Antibody variants against a DUF1922 domain-containing protein

The most distinctive residue of this site was a loop tyrosine in a short stretch bracketed by two cysteines. It belonged to the target, a DUF1922 domain-containing protein from unclassified Candidatus Bathyarchaeota. The binder was an antibody Fv. Every structure and binding outcome here was computed, not measured.

Target: MGAALSLGRYIVFICPRCGMPRYAREGQKTAKCLYCGFRISLNPLKVRILLRTESSRIAREAVEKYKAKSLPHRKKYFG

Starting design: VH: QITLKESGPTLVKPTQTLTLTCTVSGFSLTDDNVHWIRQPPGKALEWLGVIYLRDNKEYNAAFMSRLTITKDNSKNQVVLTMNNMDPVDTATYYCARESGTVLGFDYWGQGTLVTVSS VL: DIQMTQSPSSLSASVGDRVTITCKASQDVDDNLAWYQQKPGKAPKLLIYDADDLYTGVPDRFSGSGYGTDFTFTISSLQPEDIATYFCQQHDIAPETFGQGTKLEIK

Predicted complex (target, then binder):
Amino acid sequence: MGAALSLGRYIVFICPRCGMPRYAREGQKTAKCLYCGFRISLNPLKVRILLRTESSRIAREAVEKYKAKSLPHRKKYFG
Amino acid sequence: QITLKESGPTLVKPTQTLTLTCTVSGFSLTDDNVHWIRQPPGKALEWLGVIYLRDNKEYNAAFMSRLTITKDNSKNQVVLTMNNMDPVDTATYYCARESGTVLGFDYWGQGTLVTVSS
Amino acid sequence: DIQMTQSPSSLSASVGDRVTITCKASQDVDDNLAWYQQKPGKAPKLLIYDADDLYTGVPDRFSGSGYGTDFTFTISSLQPEDIATYFCQQHDIAPETFGQGTKLEIK
């Protein structure tokens, strides 16, 4: 059994090992971090969820936004 | 425009070491991962491995004893080294990009056929 | 390793036909499933990711569905340019694995 009854929503979360963002369907058991390979448990008590949305587009946009903030060489200068 | 290109020898003798270089453009190796995948003639694609942003590596266990993947972010290069080549390793070798938001390989190099033969 | 089994291994259909290809994973991969098109002598081209999300620029006659172990890829109205081999791929558990492919020919 792999199907979750709440597959209409997405979560945006961060990898506990490297801090990089990812999204997944709510109810999914685990997700592999695409930046460090850590297998993230998607237990709501263990993962830091940044956003919930019914839109995969909004979830992907949020990941892009958090990815840009998380990469060291992409920090903005004061101004 | 995002591109990847594999380069290296096309003919290798059994027992020799293969070194292939994937040169990327249009994205940074500090942002997105590059994987190595091969395809023996007429057969399914085989995933070989990846080097992640944190320089940790993940290899297919079937090749782990003879496979090394390294990268040079400043040169936009990801390098595959495979020791002790055998005729069964004859395949087209690809490098492919994995971004953090498209959970698949969205850009591939054209591939390079490596023939292992005496 | 997670084995990906595609069905059928080949098929022949007419322009305008609905084409369905299935992919079965030996273990639960959630929605970590992609579909690729590969033409002779060319690299694979991503069509579907997350089991059912259409990649940018891919015509909407292509679709995917499924979750867990059973996945379906559909071409709603076959076009002449769709002659290719189609592969599924799981990327949940390393090593990432691919189906053996389905060769699609047009009558």

Numbering runs sequentially along each chain rather than following an antibody scheme. Each trial was compared with the template, meaning the best design so far.

1. Given T to G at heavy-chain position 101 and D to S at light-chain position 53, the binder was predicted to bind no differently. Glycine gave up threonine's contacts with target Y23 and V63 but hydrogen-bonded to target E64 through its backbone. Serine lost a salt bridge to target R60. The contacts did not explain this tolerance, and neither edit was kept.

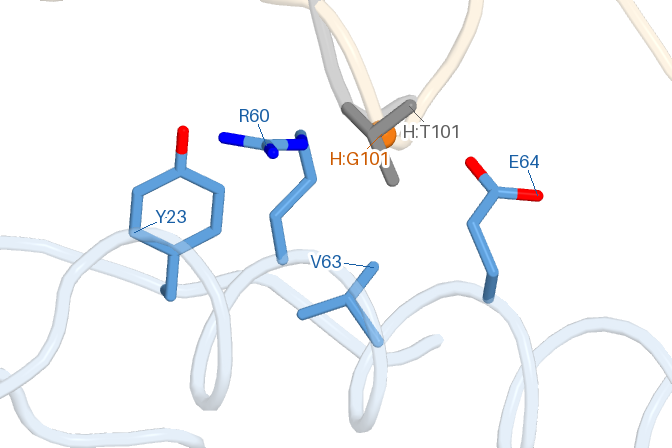
T to G at heavy-chain position 101 with target Y23, R60, V63 and E64, showing the old side chain gray, the new orange and the target's residues blue. Throughout, dashed lines are the polar contacts of just the one model drawn; the description keeps to bonds found in a majority of the models.

2. R to F at heavy-chain position 54 and E to D at heavy-chain position 58, placed in the template, left predicted binding where it was. Phenylalanine traded target C18 and C36 for M20, R74, K75 and F78, while the shorter acid lost the salt bridge to target K32. Gains and losses may have cancelled.

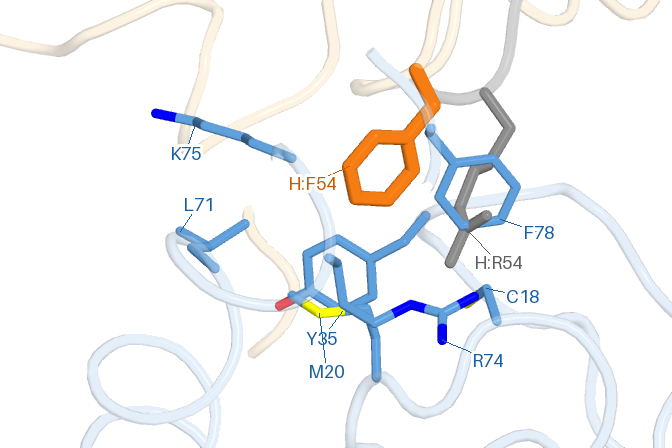
R to F at heavy-chain position 54, with target C18, M20, R74, K75 and F78.

3. The predicted outcome of V to I at heavy-chain position 102 was an improvement. Valine had made no lasting contact from this CDR-H3 position. Isoleucine just brushed target R60, and the backbone of heavy-chain S99 gained a hydrogen bond to target K67, so the larger side chain may have helped indirectly by settling the loop. This became the template.

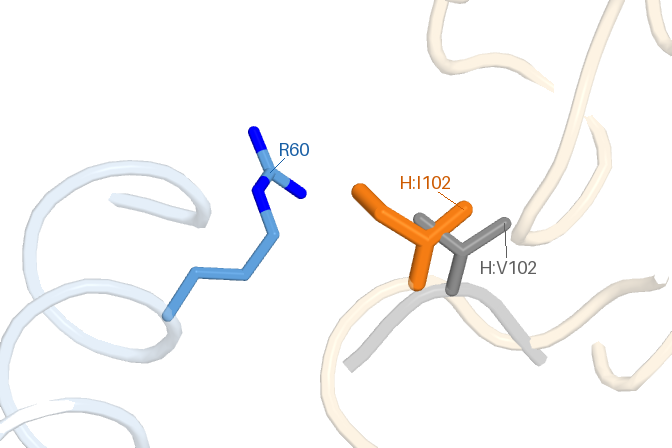
V to I at heavy-chain position 102, with target R60.

4. The binder was altered by D to L at light-chain position 30, and its modelled grip loosened. Both residues lay against target Q28 from CDR-L1, and heavy-chain T101 even gained a hydrogen bond to target E64, so the contacts left the loss unexplained.

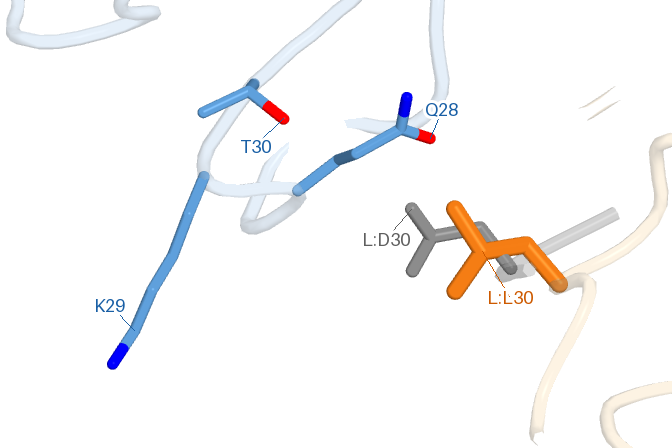
D to L at light-chain position 30, with target Q28, K29 and T30.

5. Computed for T to E at heavy-chain position 101: weaker binding. Threonine had rested against R60 and E64 on the target's helix. The variant could not be placed reliably, so repulsion between the new glutamate and target E64 was only a possible cause.

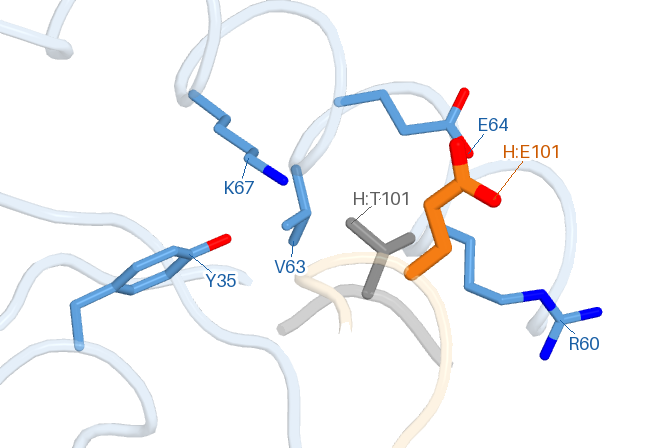
T to E at heavy-chain position 101, overlaid on the template's pose, with target R60, V63, E64 and K67.

6. Given D to Y at light-chain position 30, the binder was predicted to bind far better. Tyrosine met the same partner as aspartate, target Q28. A flat aromatic ring can cover a glutamine amide more broadly than aspartate or leucine can, which might account for the gain. The edit was carried forward.

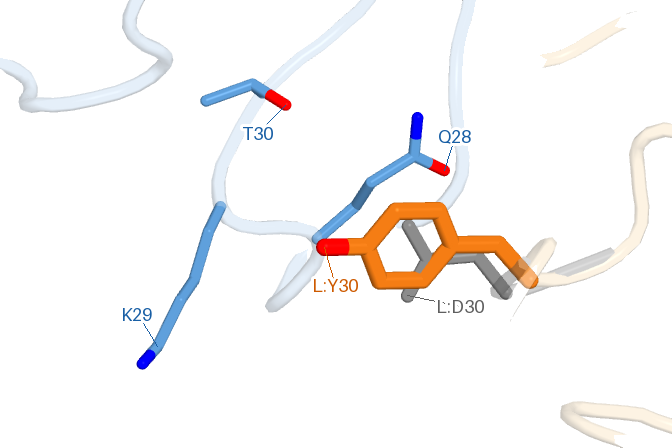
D to Y at light-chain position 30, with target Q28, K29 and T30.

7. Y to F at heavy-chain position 52 and D to I at light-chain position 92, placed in the template, shifted predicted binding unfavorably. Phenylalanine still covered the target loop from L34 to G37 and added K32. Isoleucine met target Q28 and kept a backbone hydrogen bond to target R39, but lost that salt bridge. Neither edit was tried alone, so the blame could not be assigned.

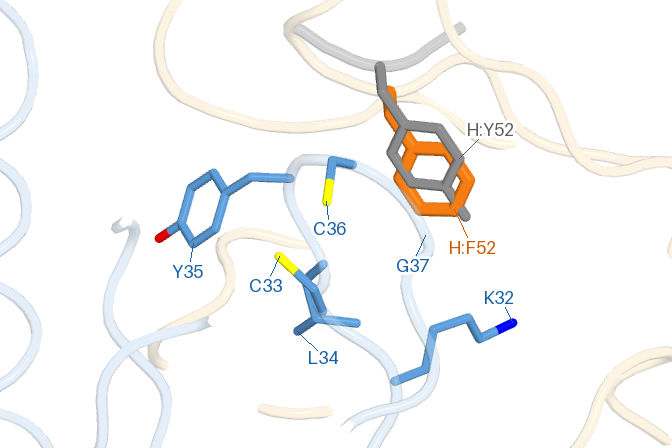
Y to F at heavy-chain position 52, with target K32 through G37.

8. The predicted outcome of E to D at heavy-chain position 98 with I to L at light-chain position 93 was no change. Aspartate only skimmed target L34, where glutamate had packed, and leucine was as marginal to target R39 as isoleucine. Both swaps preserved side-chain character, which probably limited their effect.

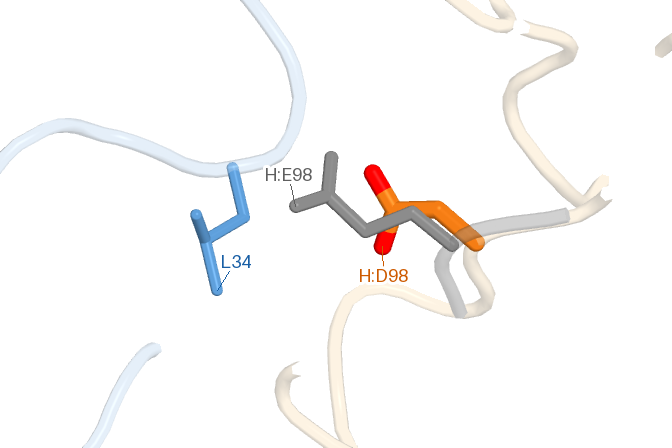
E to D at heavy-chain position 98, with target L34.

9. The binder was altered by L to K at heavy-chain position 53, and its modelled grip loosened. Both side chains leaned on target Y35 from CDR-H2, but heavy-chain D31 lost contact with target L71. A positive charge may have been unwelcome beside target M20, L71 and the like-charged K67.

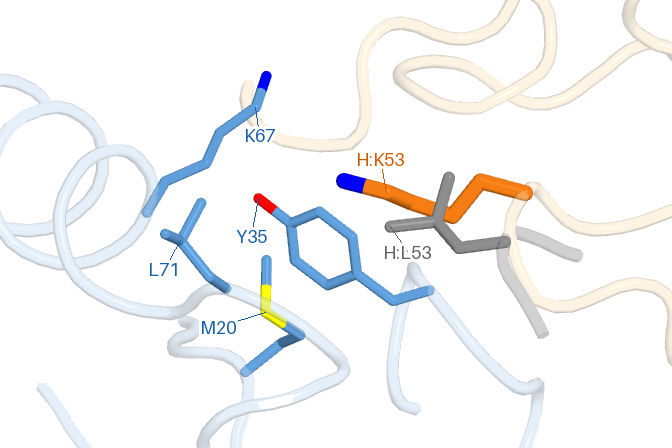
L to K at heavy-chain position 53, with target M20, Y35, K67 and L71.

10. Computed for D to Y at light-chain position 92: unaltered binding. This CDR-L3 residue lost its salt bridge to target R39 but kept the backbone hydrogen bond. In return, tyrosine packed against target Q28 and hydrogen-bonded to target T30, apparently an even trade. The template stayed.

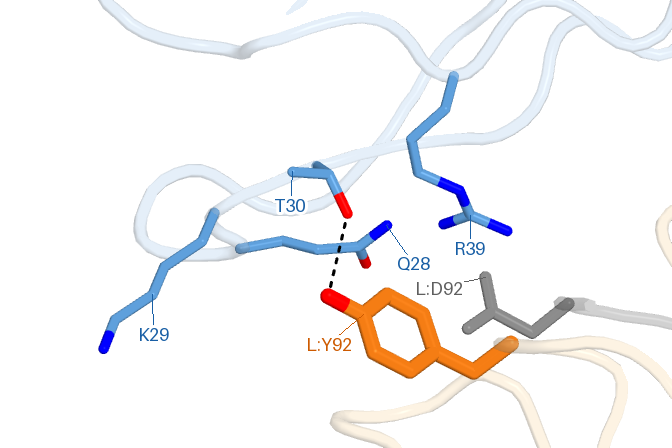
D to Y at light-chain position 92, with target Q28, T30 and R39.

11. Given D to S at heavy-chain position 32 and L to V at heavy-chain position 103, the binder was expected to bind about as before. Serine dropped the salt bridge to target K67, and valine reached target L34 but no longer Y23. New hydrogen bonds from CDR-H3 to target Y35 and E64 may have compensated.

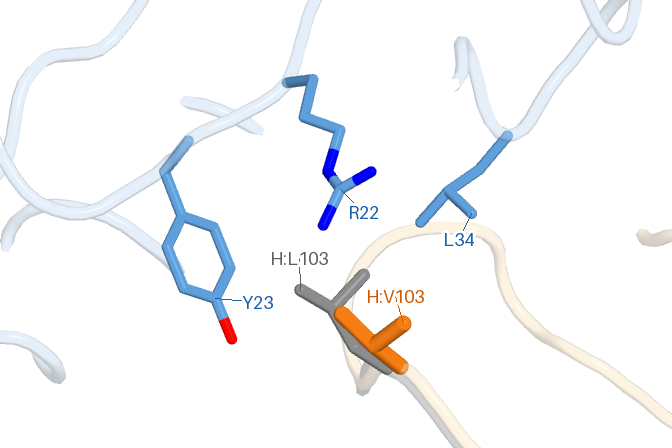
L to V at heavy-chain position 103, with target R22, Y23 and L34.

12. A to I at light-chain position 94 and E to S at light-chain position 96 left predicted binding where it was. Serine lost glutamate's salt bridge to target K32, while isoleucine packed against that lysine, which alanine had not engaged. One kind of contact seemed to replace the other.

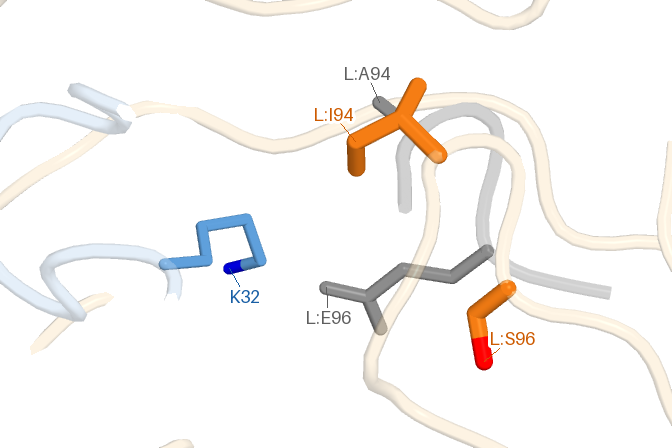
A to I at light-chain position 94 and E to S at light-chain position 96, with target K32.

13. The predicted outcome of Y to S at light-chain position 30 was a loss. Serine still touched target Q28, as had every residue tried here. That suggested the ring's broad surface mattered, and that a hydroxyl on a short side chain was no substitute.

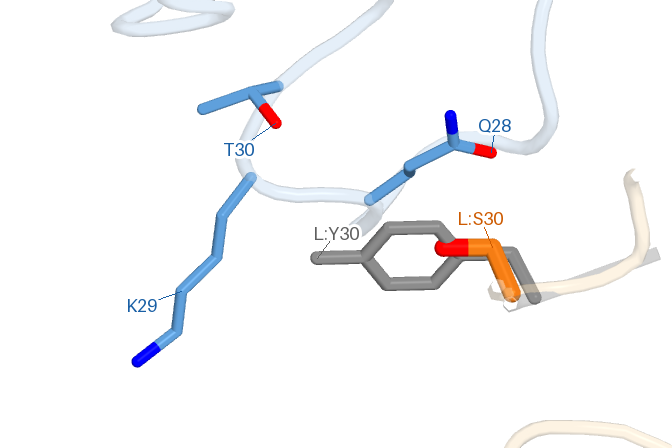
Y to S at light-chain position 30, with target Q28, K29 and T30.

14. The binder was altered by I to M at heavy-chain position 102, and its modelled grip stayed as it was. Methionine lacked even isoleucine's glancing contact with target R60, which implied that this contact counted for little. Isoleucine was retained.

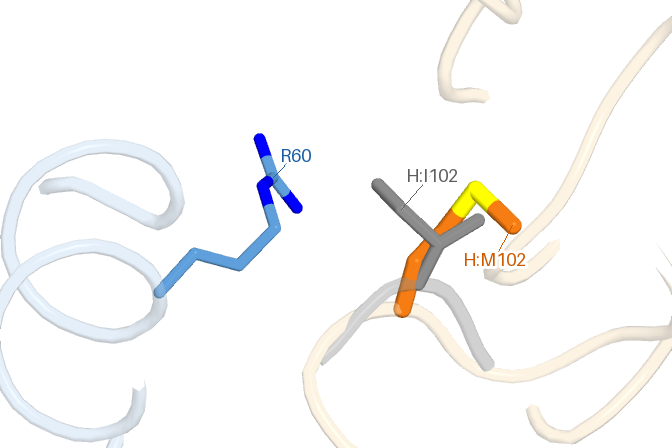
I to M at heavy-chain position 102, with target R60.

15. Computed for L to A at heavy-chain position 53 with D to Y at light-chain position 92: tighter binding. Alanine kept leucine's packing against target Y35, and both it and heavy-chain R54 gained backbone-to-backbone hydrogen bonds with that residue. Tyrosine again exchanged the salt bridge to target R39 for contacts with Q28 and T30, while heavy-chain D32 lost its bridge to target K67. The light-chain edit alone had been neutral, so the gain probably needed the alanine, whose small size may have let the backbones approach. Whether alanine would suffice alone was untested. Both edits were kept.

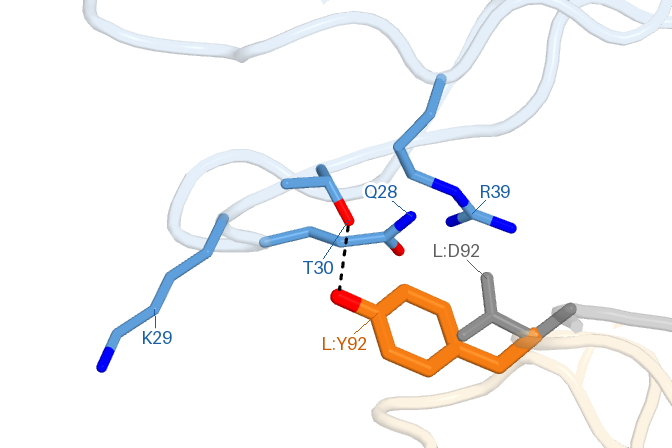
D to Y at light-chain position 92, with target Q28, K29, T30 and R39.

16. Given G to V at heavy-chain position 100, the binder was predicted to bind worse. Glycine had only grazed target P21, L34, V63 and K67. Valine pressed against target L34, Y35 and K67, but heavy-chain I102 and L103 lost their packing against target R60 and R22, respectively. The added bulk may have displaced CDR-H3.

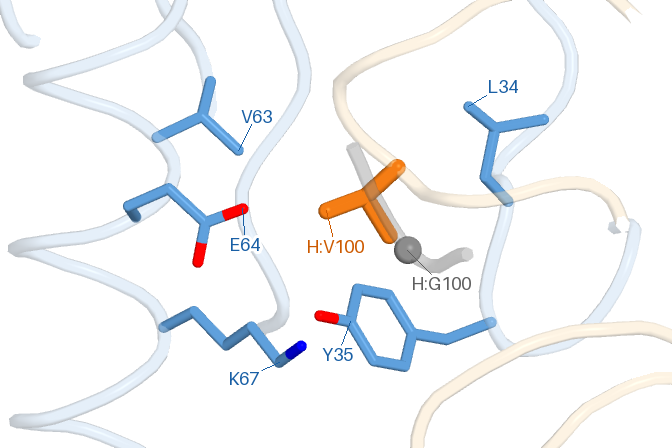
G to V at heavy-chain position 100, with target L34, Y35, V63, E64 and K67.

The best design was that of trial 15, predicted to bind far better than the start, with a confidently modelled interface. It carried heavy-chain A53 and I102 and light-chain Y30 and Y92.

Final design: VH: QITLKESGPTLVKPTQTLTLTCTVSGFSLTDDNVHWIRQPPGKALEWLGVIYARDNKEYNAAFMSRLTITKDNSKNQVVLTMNNMDPVDTATYYCARESGTILGFDYWGQGTLVTVSS VL: DIQMTQSPSSLSASVGDRVTITCKASQDVYDNLAWYQQKPGKAPKLLIYDADDLYTGVPDRFSGSGYGTDFTFTISSLQPEDIATYFCQQHYIAPETFGQGTKLEIK

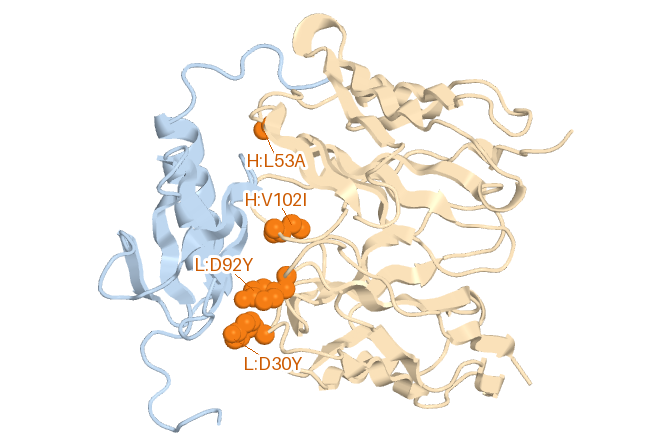
The final complex, with the target pale blue, the binder pale orange and side chains that differ from the start as orange spheres.

Overall, the predictions favored a binder that held the target's Y35 loop closely, with an aromatic ring at heavy-chain position 52 and a small residue at 53, the latter paired with light-chain Y92. The largest gain came from tyrosine at light-chain position 30, against target Q28. In the heavy-chain CDR-H3, they favored glycine at 100 and isoleucine or methionine over valine at 102. Light-chain acids met the target's basic residues, D31 with R25, D50 and D53 with R60, and E96 with K32, although several variants lost a salt bridge at no net predicted cost. The choices to avoid were lysine at heavy-chain 53, valine at heavy-chain 100, glutamate at heavy-chain 101, aspartate, leucine or serine at light-chain 30, and heavy-chain F52 combined with light-chain I92.